# Side-chain chemistry of an antibody Fv against a Catenulisporales globin

The site on this globin from Catenulisporales mixes two kinds of chemistry. Aromatic and aliphatic side chains offer surface to bury, but they lie among carboxylates that are costly to strip of water. A binder has to cover the first while giving the second either a partner or room to stay solvated.

Target sequence, possibly one domain of the protein: MSESQNQSQWERVGGEAAIKAVLDRFYEGVLDEPQLAGFFESVAVDDIKPHMAEVLQVVLGGPGARTDIDLAGYLTEAHADLGVSLSDFELTGKVLLDTLEEFSVPDDIVETIEGVLATVQPFVVAA

Starting Fv, heavy and light variable domains: VH: QVQLLESGGGLVQPGGSLRLSCAASGFDLSFYTMSWVRQAPGKGLEWVSGITPAFGRKYYADSVKGRFTISRDNSKNTLYLQMNSLRAEDTAVYYCARKSVDSKSSYFLDYWGQGTLVTVSS VL: QSVLTQPPSASGTPGQRVTISCSGSSSLLGVTAVSWYQQLPGTAPKLLIYKDNERPSGVPDRFSGSKSGTSASLAISGLQSEDEADYYCSALDLSRRAWVFGGGTKLTVL

Co-folded model of the target and the binder:
């Protein structure tokens, strides 16, 4: 039994299973928002969820986290020409944070995710 | 380590169809915009089509709009180009290429496949 | 229509410095960075320069790029026989999300 517990935020949130449940609920919330749902008319959310889970594994320090994801490049290319407004981004962030609260995610993990949202905003929001 | 391998080229008559494939290895193509670029014999490079990650928006050169369809299958890590209503001027080597981004104003095609030849001839 | 213009040919002898020009519009080269591609005979293009003047890993520092206004340049110092290739400049037209390529420059090493 290890005396020094270096449990990652990924492990503390409950790993892949917990993140999948969070993402399922998050995208339900996004699709329920009239302001956001139109972005998903021609894309299957199930195609996006696995990549979001991989990104969260990197962000939360999960074991086996990929080191080859160019997050800034991916977000820039994925959101090009979608016309995502700052209001759209802020609402999406609110849905995510509300979902994390619903799952009783520890405050330090929520703060990590809030910081990532702030960092990625310029790659998502249209000029 | 990053590799792109095109296949599916061949000889086809005008008005015919072909589907090109581009198998990716060493990276997950679903995180990148992927492009097709072609080169007619003795000519320069011409961009043909691109598809974005996640939302999968598709862009086409005017010369191929309505005739070509780009797609990908993320579970196979493979990019496709469906070419319909082929014309003699579509004769070219077709390359797939990966788009990379350094900033919102700096874009480049960092890895290219070896190409597959399409010949449209009556 | 966005166009990038290159000379159709260039030449030099081993050890010389040669330059290849690329000119475009302010709506193209004034907006996005130029990249350069080397195509050796019978092979696929390979990224040579990106972000106007950056070299990817594995490209020797005798290749350099620059851009000023609507004009870009590729310079090859210490010219070698293996540099004989076609060279293309390119930029992304953001309004159309379409790549624009120059017509290519055939470099001959004499």
């Amino acid at each position: 039994m290890s005396e020094s517990q270096n449990q990652s935020q990924w492990e503390r949130v409950g790993g892949e299973a917990a993140i999948k449940a969070v993402l399922d609920r998050f995208y339900e919330g996004v699709l329920d928002e009239p302001q956001l749902a139109g972005f998903f008319e021609s894309v299957a959310v199930d195609d996006i969820k696995p990549h979001m889970a991989e990104v969260l594994q990197v962000v939360l320090g999960g074991p086996g986290a990929r080191t080859d994801i160019d997050l800034a490049g991916y977000l820039t290319e994925a959101h090009a020409d979608l016309g995502v407004s700052l209001s759209d981004f802020e609402l999406t962030g609110k849905v995510l944070l509300d979902t994390l609260e619903e799952f009783s995610v520890p405050d330090d993990i929520v703060e990590t995710i809030e910081g990532v949202l702030a960092t990625v905003q310029p790659f998502v929001v249209a000029a | 380590q990053v590799q792109l391998l095109e296949s599916g080229g061949g000889l086809v008559q005008p008005g015919g169809s072909l589907r090109l494939s581009c198998a990716a290895s060493g990276f997950d193509l679903s995180f990148y915009t992927m492009s097709w670029v072609r080169q007619a014999p003795g000519k320069g490079l011409e961009w043909v089509s691109g598809i974005t990650p996640a939302f999968g928006r598709k862009y086409y050169a005017d010369s191929v709009k309505g005739r070509f369809t780009i797609s990908r299958d993320n579970s196979k890590n493979t990019l496709y180009l469906q070419m319909n209503s082929l014309r003699a001027e579509d004769t070219a080597v077709y390359y797939c290429a990966r788009k990379s981004v350094d900033s919102k104003s700096s874009y480049f095609l960092d890895y290219w496949g070896q190409g597959t030849l399409v010949t449209v001839s009556s | 229509q966005s166009v990038l213009t290159q000379p159709p040919s260039a030449s030099g002898t081993p050890g010389q410095r040669v330059t290849i020009s690329c000119s475009g519009s302010s709506s193209l080269l004034g907006v996005t960075a130029v990249s350069w591609y080397q195509q050796l005979p019978g092979t696929a293009p390979k990224l040579l320069i990106y972000k106007d003047n950056e070299r990817p890993s594995g490209v020797p520092d005798r290749f350099s790029g620059s851009k000023s206004g609507t004009s870009a340049s590729l310079a090859i110092s210490g010219l070698q026989s293996e540099d004989e290739a076609d060279y293309y400049c390119s930029a992304l037209d953001l309004s159309r999300r379409a790549w624009v390529f120059g017509g290519g420059t055939k470099l001959t090493v004499l």

Every structure and outcome here comes from prediction, and no binding has been measured. Numbering runs sequentially along each chain, without an antibody scheme. Antibody residues are marked heavy or light, and unmarked residues belong to the target. Each variant is made from, and compared with, the best design up to that point, called the working design.

In the starting model, CDR-H1 lies against H51, E54 and Y74, while CDR-H2 reaches a hydrophobic patch around F40 and I48. Heavy K99 forms a salt bridge with E77, and light R97 forms another with D81.

## The hydrophobic patch and the neighbouring D81

Heavy F55Y, in CDR-H2, is level with the starting design by the score. The phenylalanine rests against F40, V43, I48 and L82, and the tyrosine keeps the last three but loses F40. The patch appears to tolerate the added hydroxyl with no net gain in this setting, so the working design is unchanged.

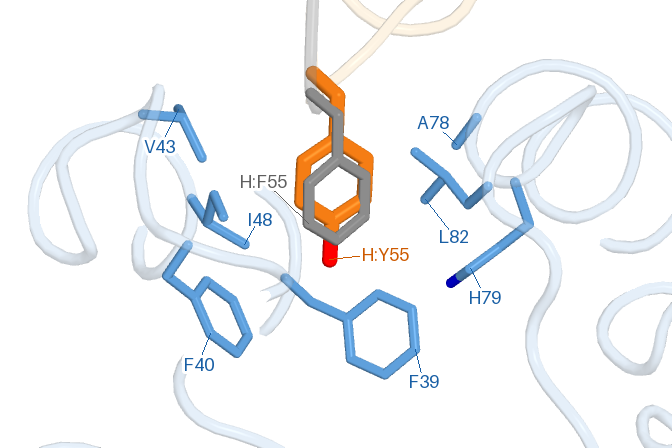
Heavy F55Y near target F40, V43, I48 and L82, with the old side chain in gray, the new one in orange and target residues in blue. The close-ups each come from a single predicted structure, whose polar contacts are dashed; the text goes by what most predictions agree on, which may be fewer bonds.

Light R97V, in CDR-L3, is inferior by the score. The arginine lies against D81 and pairs with its carboxylate, whereas the valine variant cannot be placed reliably on the target. A short, neutral side chain offers neither the reach nor the charge for that salt bridge, which probably explains the loss.

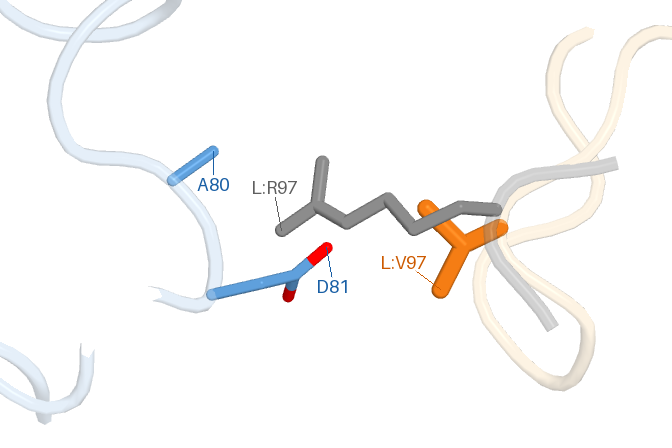
Light R97V beside target A80 and D81.

## CDR-H1 against H51 and Y74

By the score, heavy F31H is far inferior. The phenylalanine sits among H51, E54, I69 and Y74, and with histidine the prediction settles on no dependable binding mode. Imidazole is aromatic but smaller and more polar than a phenyl ring, so it likely covers this surface less well and costs more to bury.

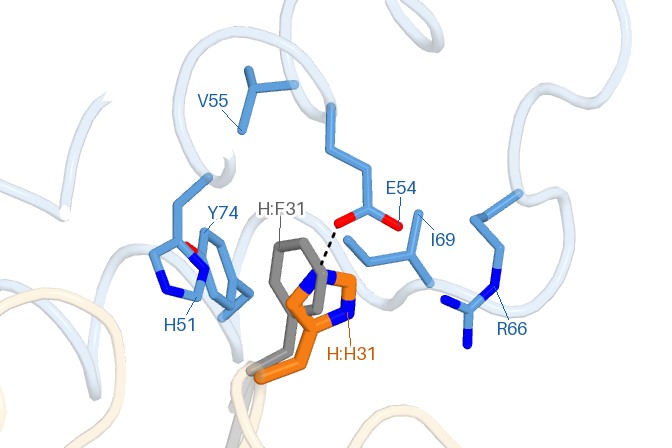
Heavy F31H among target H51, E54, I69 and Y74.

Heavy F31L is also far inferior by the score, and its placement is just as uncertain. Leucine keeps the hydrophobic character but lacks the flat face that phenylalanine presents among H51, E54, I69 and Y74. Together, the two variants suggest that this position needs a broad, largely nonpolar ring.

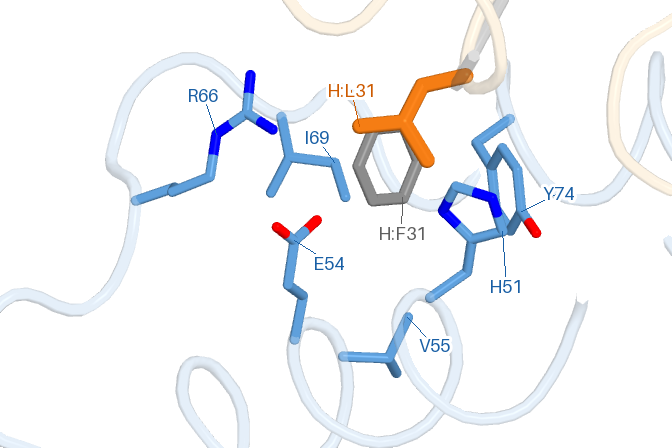
Heavy F31L with target H51, E54, I69 and Y74.

## CDR-H2 along the stretch from Y74 to L82

The score rates heavy P53I as inferior. Proline fits against Y74, E77 and A78, while the isoleucine variant gives no trustworthy complex. Proline is compact and restricts the backbone, so a branched replacement may both crowd the target helix and loosen the loop that carries heavy F55.

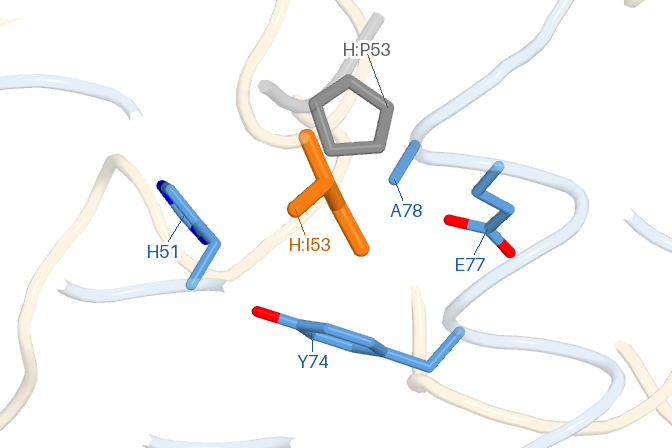
Heavy P53I facing target Y74, E77 and A78.

Heavy T52W is far inferior by the score. The threonine only grazes E77, and the tryptophan variant has no well-defined position on the target. Slight contact does not imply spare room: an indole here could collide with the target or push its own loop out of shape.

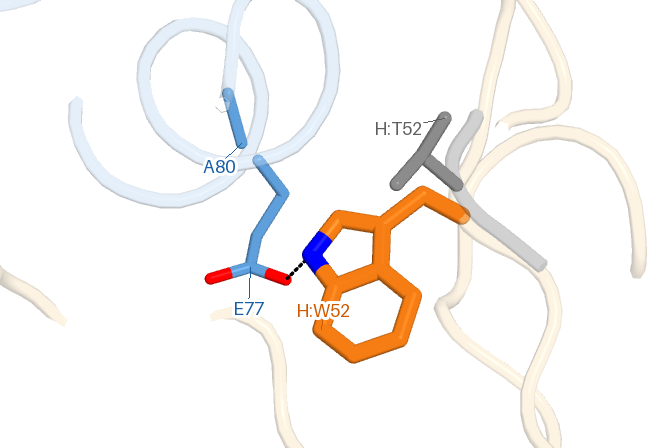
Heavy T52W near target E77 and A80.

Heavy R57K is superior by the score and becomes the working design. The arginine hydrogen-bonds to the backbone of A78 and A80 and leans on A80 and L82. Lysine instead lies against D81 and hydrogen-bonds to its backbone. The positive charge stays, and the slimmer end group may fit this loop more easily, although the contacts alone do not show why the exchange is favourable.

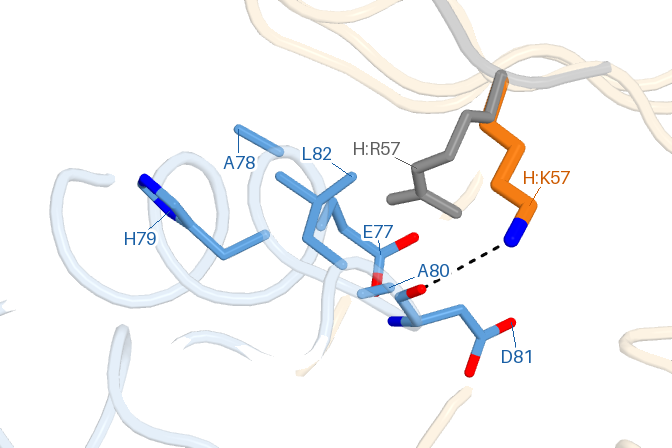
Heavy R57K along target A78, A80, D81 and L82.

With heavy P53W, the design is far inferior by the score. The snug contact of proline with Y74, E77 and A78 gives way to an uncertain arrangement of the two proteins. Both larger replacements lose ground, the bulkier one more, which points to limited space as well as a possible need for proline's backbone geometry.

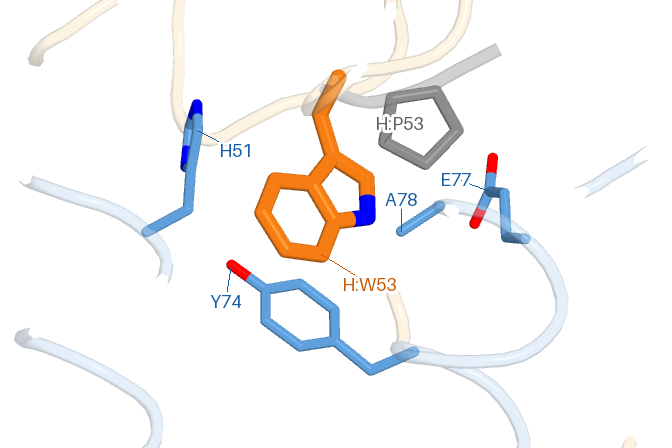
Heavy P53W against target Y74, E77 and A78.

## Basic side chains in CDR-L3 and CDR-H3

Light R97K keeps the charge yet is far inferior by the score. Arginine lies against D81 and forms a salt bridge with it, but lysine pairs with E77 instead. That glutamate already has a partner in heavy K99, so the new pairing may add little while D81 loses its counter-charge. The same exchange that helps at heavy position 57 is costly here.

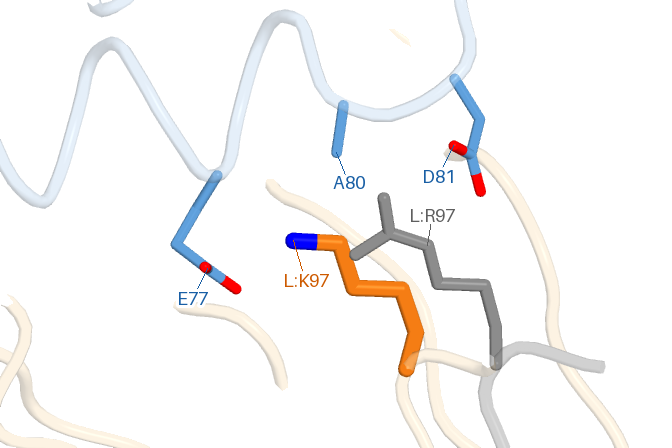
Light R97K with target E77, A80 and D81.

Heavy K104G, in CDR-H3, comes out far inferior by the score. In the working design the lysine hydrogen-bonds to the backbone of P122, away from the centre of the site, and the glycine variant cannot be positioned with confidence. One peripheral bond seems a small cause for so large a drop. Glycine also makes the loop more flexible and removes a positive charge near an acidic target, and these effects cannot be separated.

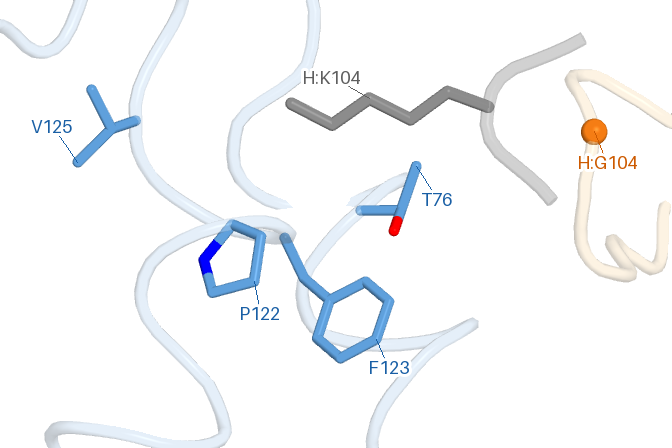
Heavy K104G near target P122, F123 and V125, with the variant laid onto the earlier design's pose.

## The tip of CDR-H2 and the contact with D81

Heavy F55Y, now made alongside heavy K57, is superior by the score and is carried forward. Phenylalanine in this background touches F39, F40, V43, I48 and L82. Tyrosine gives up F39, holds the other four and adds H79, while heavy K57 stops resting on D81. The ring still covers the hydrophobic patch, and its hydroxyl may suit the polar histidine at the edge. Since the same mutation is neutral alongside heavy R57, its value appears to depend on how that neighbour lets the loop sit.

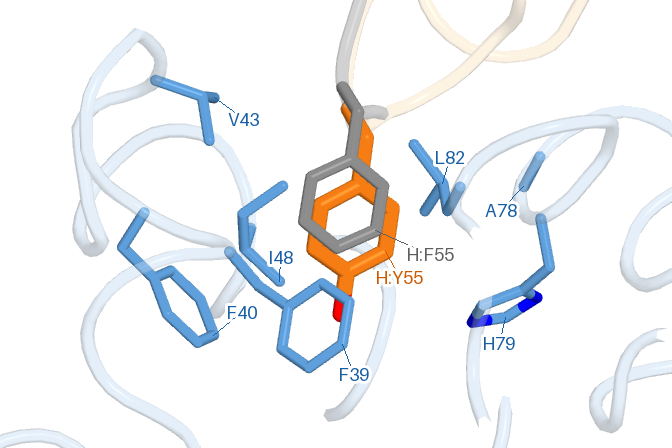
Heavy F55Y among target F39, F40, V43, I48, H79 and L82.

Heavy A54M is far inferior by the score. Alanine touches only H51, whereas methionine reaches I48, M52, Y74 and A78. Heavy Y55 also gains contact with A78 and a hydrogen bond to H79, and heavy K57 gains a hydrogen bond to the D81 backbone. These added contacts do not explain the result. One possibility is that the long side chain fits only at the price of strain in the loop or the target.

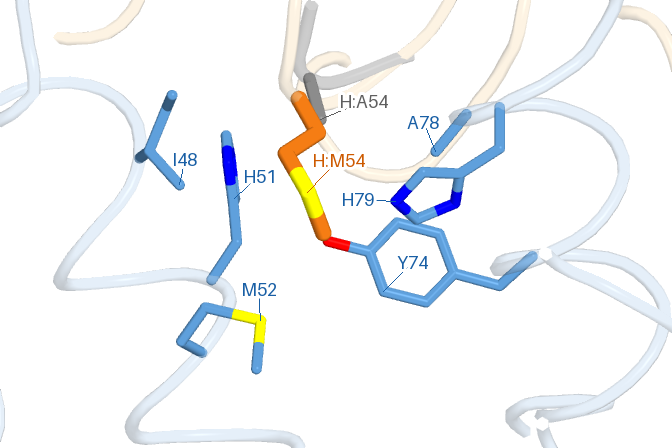
Heavy A54M among target I48, H51, M52, Y74 and A78.

By the score, light R97N is far inferior. The arginine supplies the salt bridge to D81, and with asparagine no convincing complex emerges. An amide can donate hydrogen bonds, but it is short and uncharged. With valine and lysine also falling short, the likely requirement is the long reach and broad, charged end of arginine together.

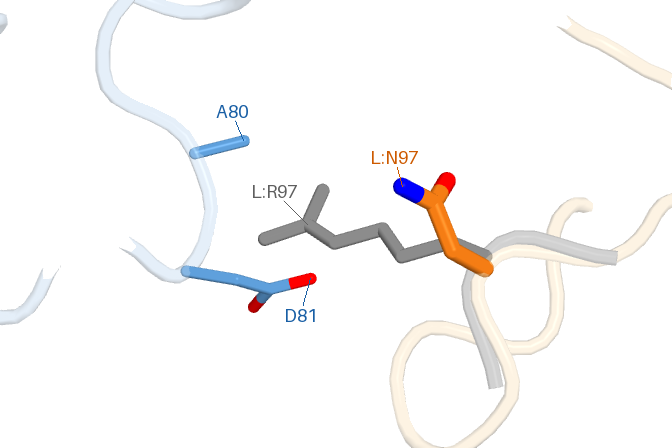
Light R97N next to target A80 and D81.

## CDR-H1 and the surroundings of E77

Heavy F31W is superior by the score and joins heavy R57K/F55Y in the working design. Phenylalanine here contacts H51, E54, R66, I69 and Y74. Tryptophan retains all of them and extends to V55, while heavy A54 loses its contact with H51. The larger indole plausibly fills this part of the site more completely, in line with the losses for the smaller histidine and the non-aromatic leucine.

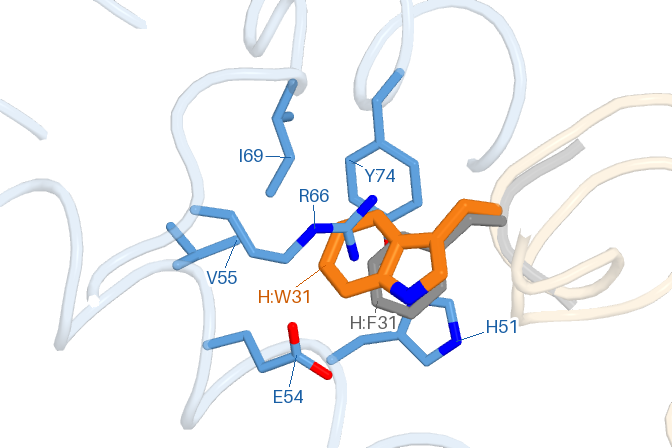
Heavy F31W surrounded by target H51, E54, V55, R66, I69 and Y74.

Heavy S30K, one position earlier, is far inferior by the score. Serine hydrogen-bonds to H51, and the lysine variant has no reliable placement. Although E54 is nearby, a long charged side chain probably cannot reproduce the close approach of a small hydroxyl to the histidine.

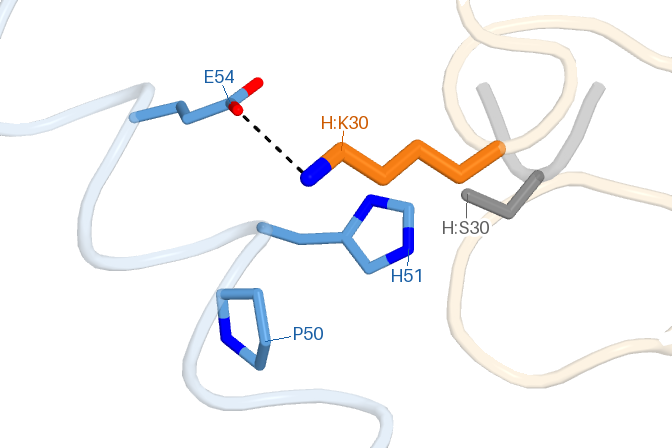
Heavy S30K near target P50, H51 and E54.

The score ranks heavy K99R as inferior. Lysine both lies against E77 and forms a salt bridge with it, whereas arginine keeps only the bridge. Elsewhere, heavy Y107 meets E77 and heavy K104 meets F123, but heavy W31 loses R66 and heavy S103 loses A72. Heavy D102 also moves away from the like charge of D70. The bulkier guanidinium seems to shift CDR-H3 and its surroundings, at a net cost despite that relief.

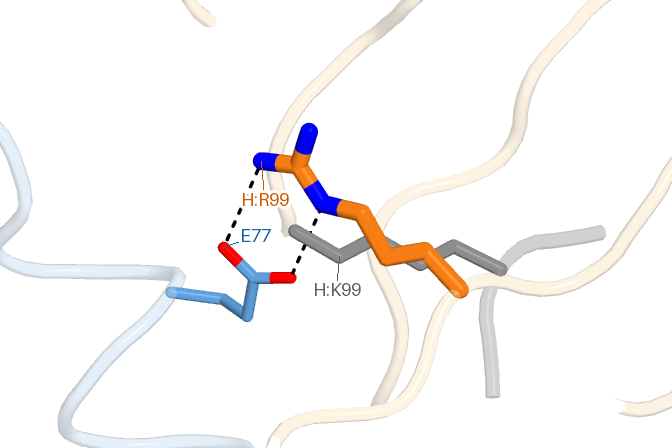
Heavy K99R beside target E77.

Heavy T52R is far inferior by the score. Threonine merely brushes E77 and A78, while arginine forms a salt bridge with E77, hydrogen-bonds to its backbone and rests on A80. The new contacts look favourable and do not account for the drop. As tryptophan also does poorly here, a large side chain may disturb the seating of CDR-H2, and arginine may additionally compete with heavy K99 for E77.

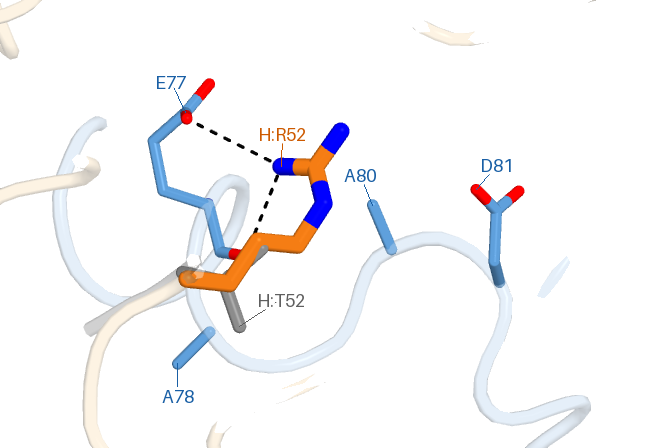
Heavy T52R with target E77, A78, A80 and D81.

## The resulting interface

The best design overall carries heavy F31W/F55Y/R57K with an unchanged light chain. It is far superior to the start by the score, and its interface is predicted with confidence.

Final sequence: VH: QVQLLESGGGLVQPGGSLRLSCAASGFDLSWYTMSWVRQAPGKGLEWVSGITPAYGKKYYADSVKGRFTISRDNSKNTLYLQMNSLRAEDTAVYYCARKSVDSKSSYFLDYWGQGTLVTVSS VL: QSVLTQPPSASGTPGQRVTISCSGSSSLLGVTAVSWYQQLPGTAPKLLIYKDNERPSGVPDRFSGSKSGTSASLAISGLQSEDEADYYCSALDLSRRAWVFGGGTKLTVL

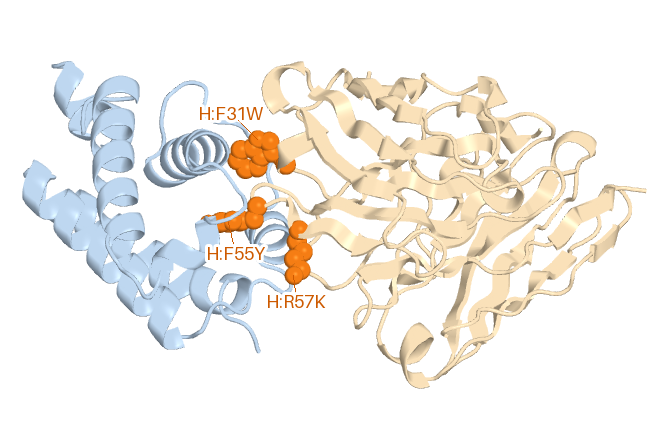
The whole final complex, with the target in pale blue, the binder in pale orange and the side chains that differ from the start as orange spheres.

## What the target wants from a binder

The predictions favour two aromatic anchors. Heavy position 31 does best with tryptophan, spread across H51, E54, V55, R66, I69 and Y74. Heavy position 55 covers F40, V43, I48, A78, H79 and L82, and tyrosine is preferred there when heavy position 57 is lysine. Between the anchors, the models favour compact residues: heavy T52, heavy P53 and heavy A54.

The central carboxylates each have a preferred partner. E77 takes heavy K99, supported by a hydrogen bond from heavy T33, and D81 takes light R97, supported by heavy Y59. Heavy S30 is worth keeping for its hydrogen bond to H51, and heavy K104 is favoured over glycine for less certain reasons. Heavy D28 and heavy D102 remain close to the like charges of E54 and D70, and replacements for them are untested.

For predicted binding, avoid bulk at heavy positions 30 and 52 to 54, and smaller or non-aromatic residues at heavy position 31. Lysine and arginine should not be treated as interchangeable. On this target, extra contacts or a new salt bridge can accompany a much poorer prediction when they come from enlarging a small residue in CDR-H2.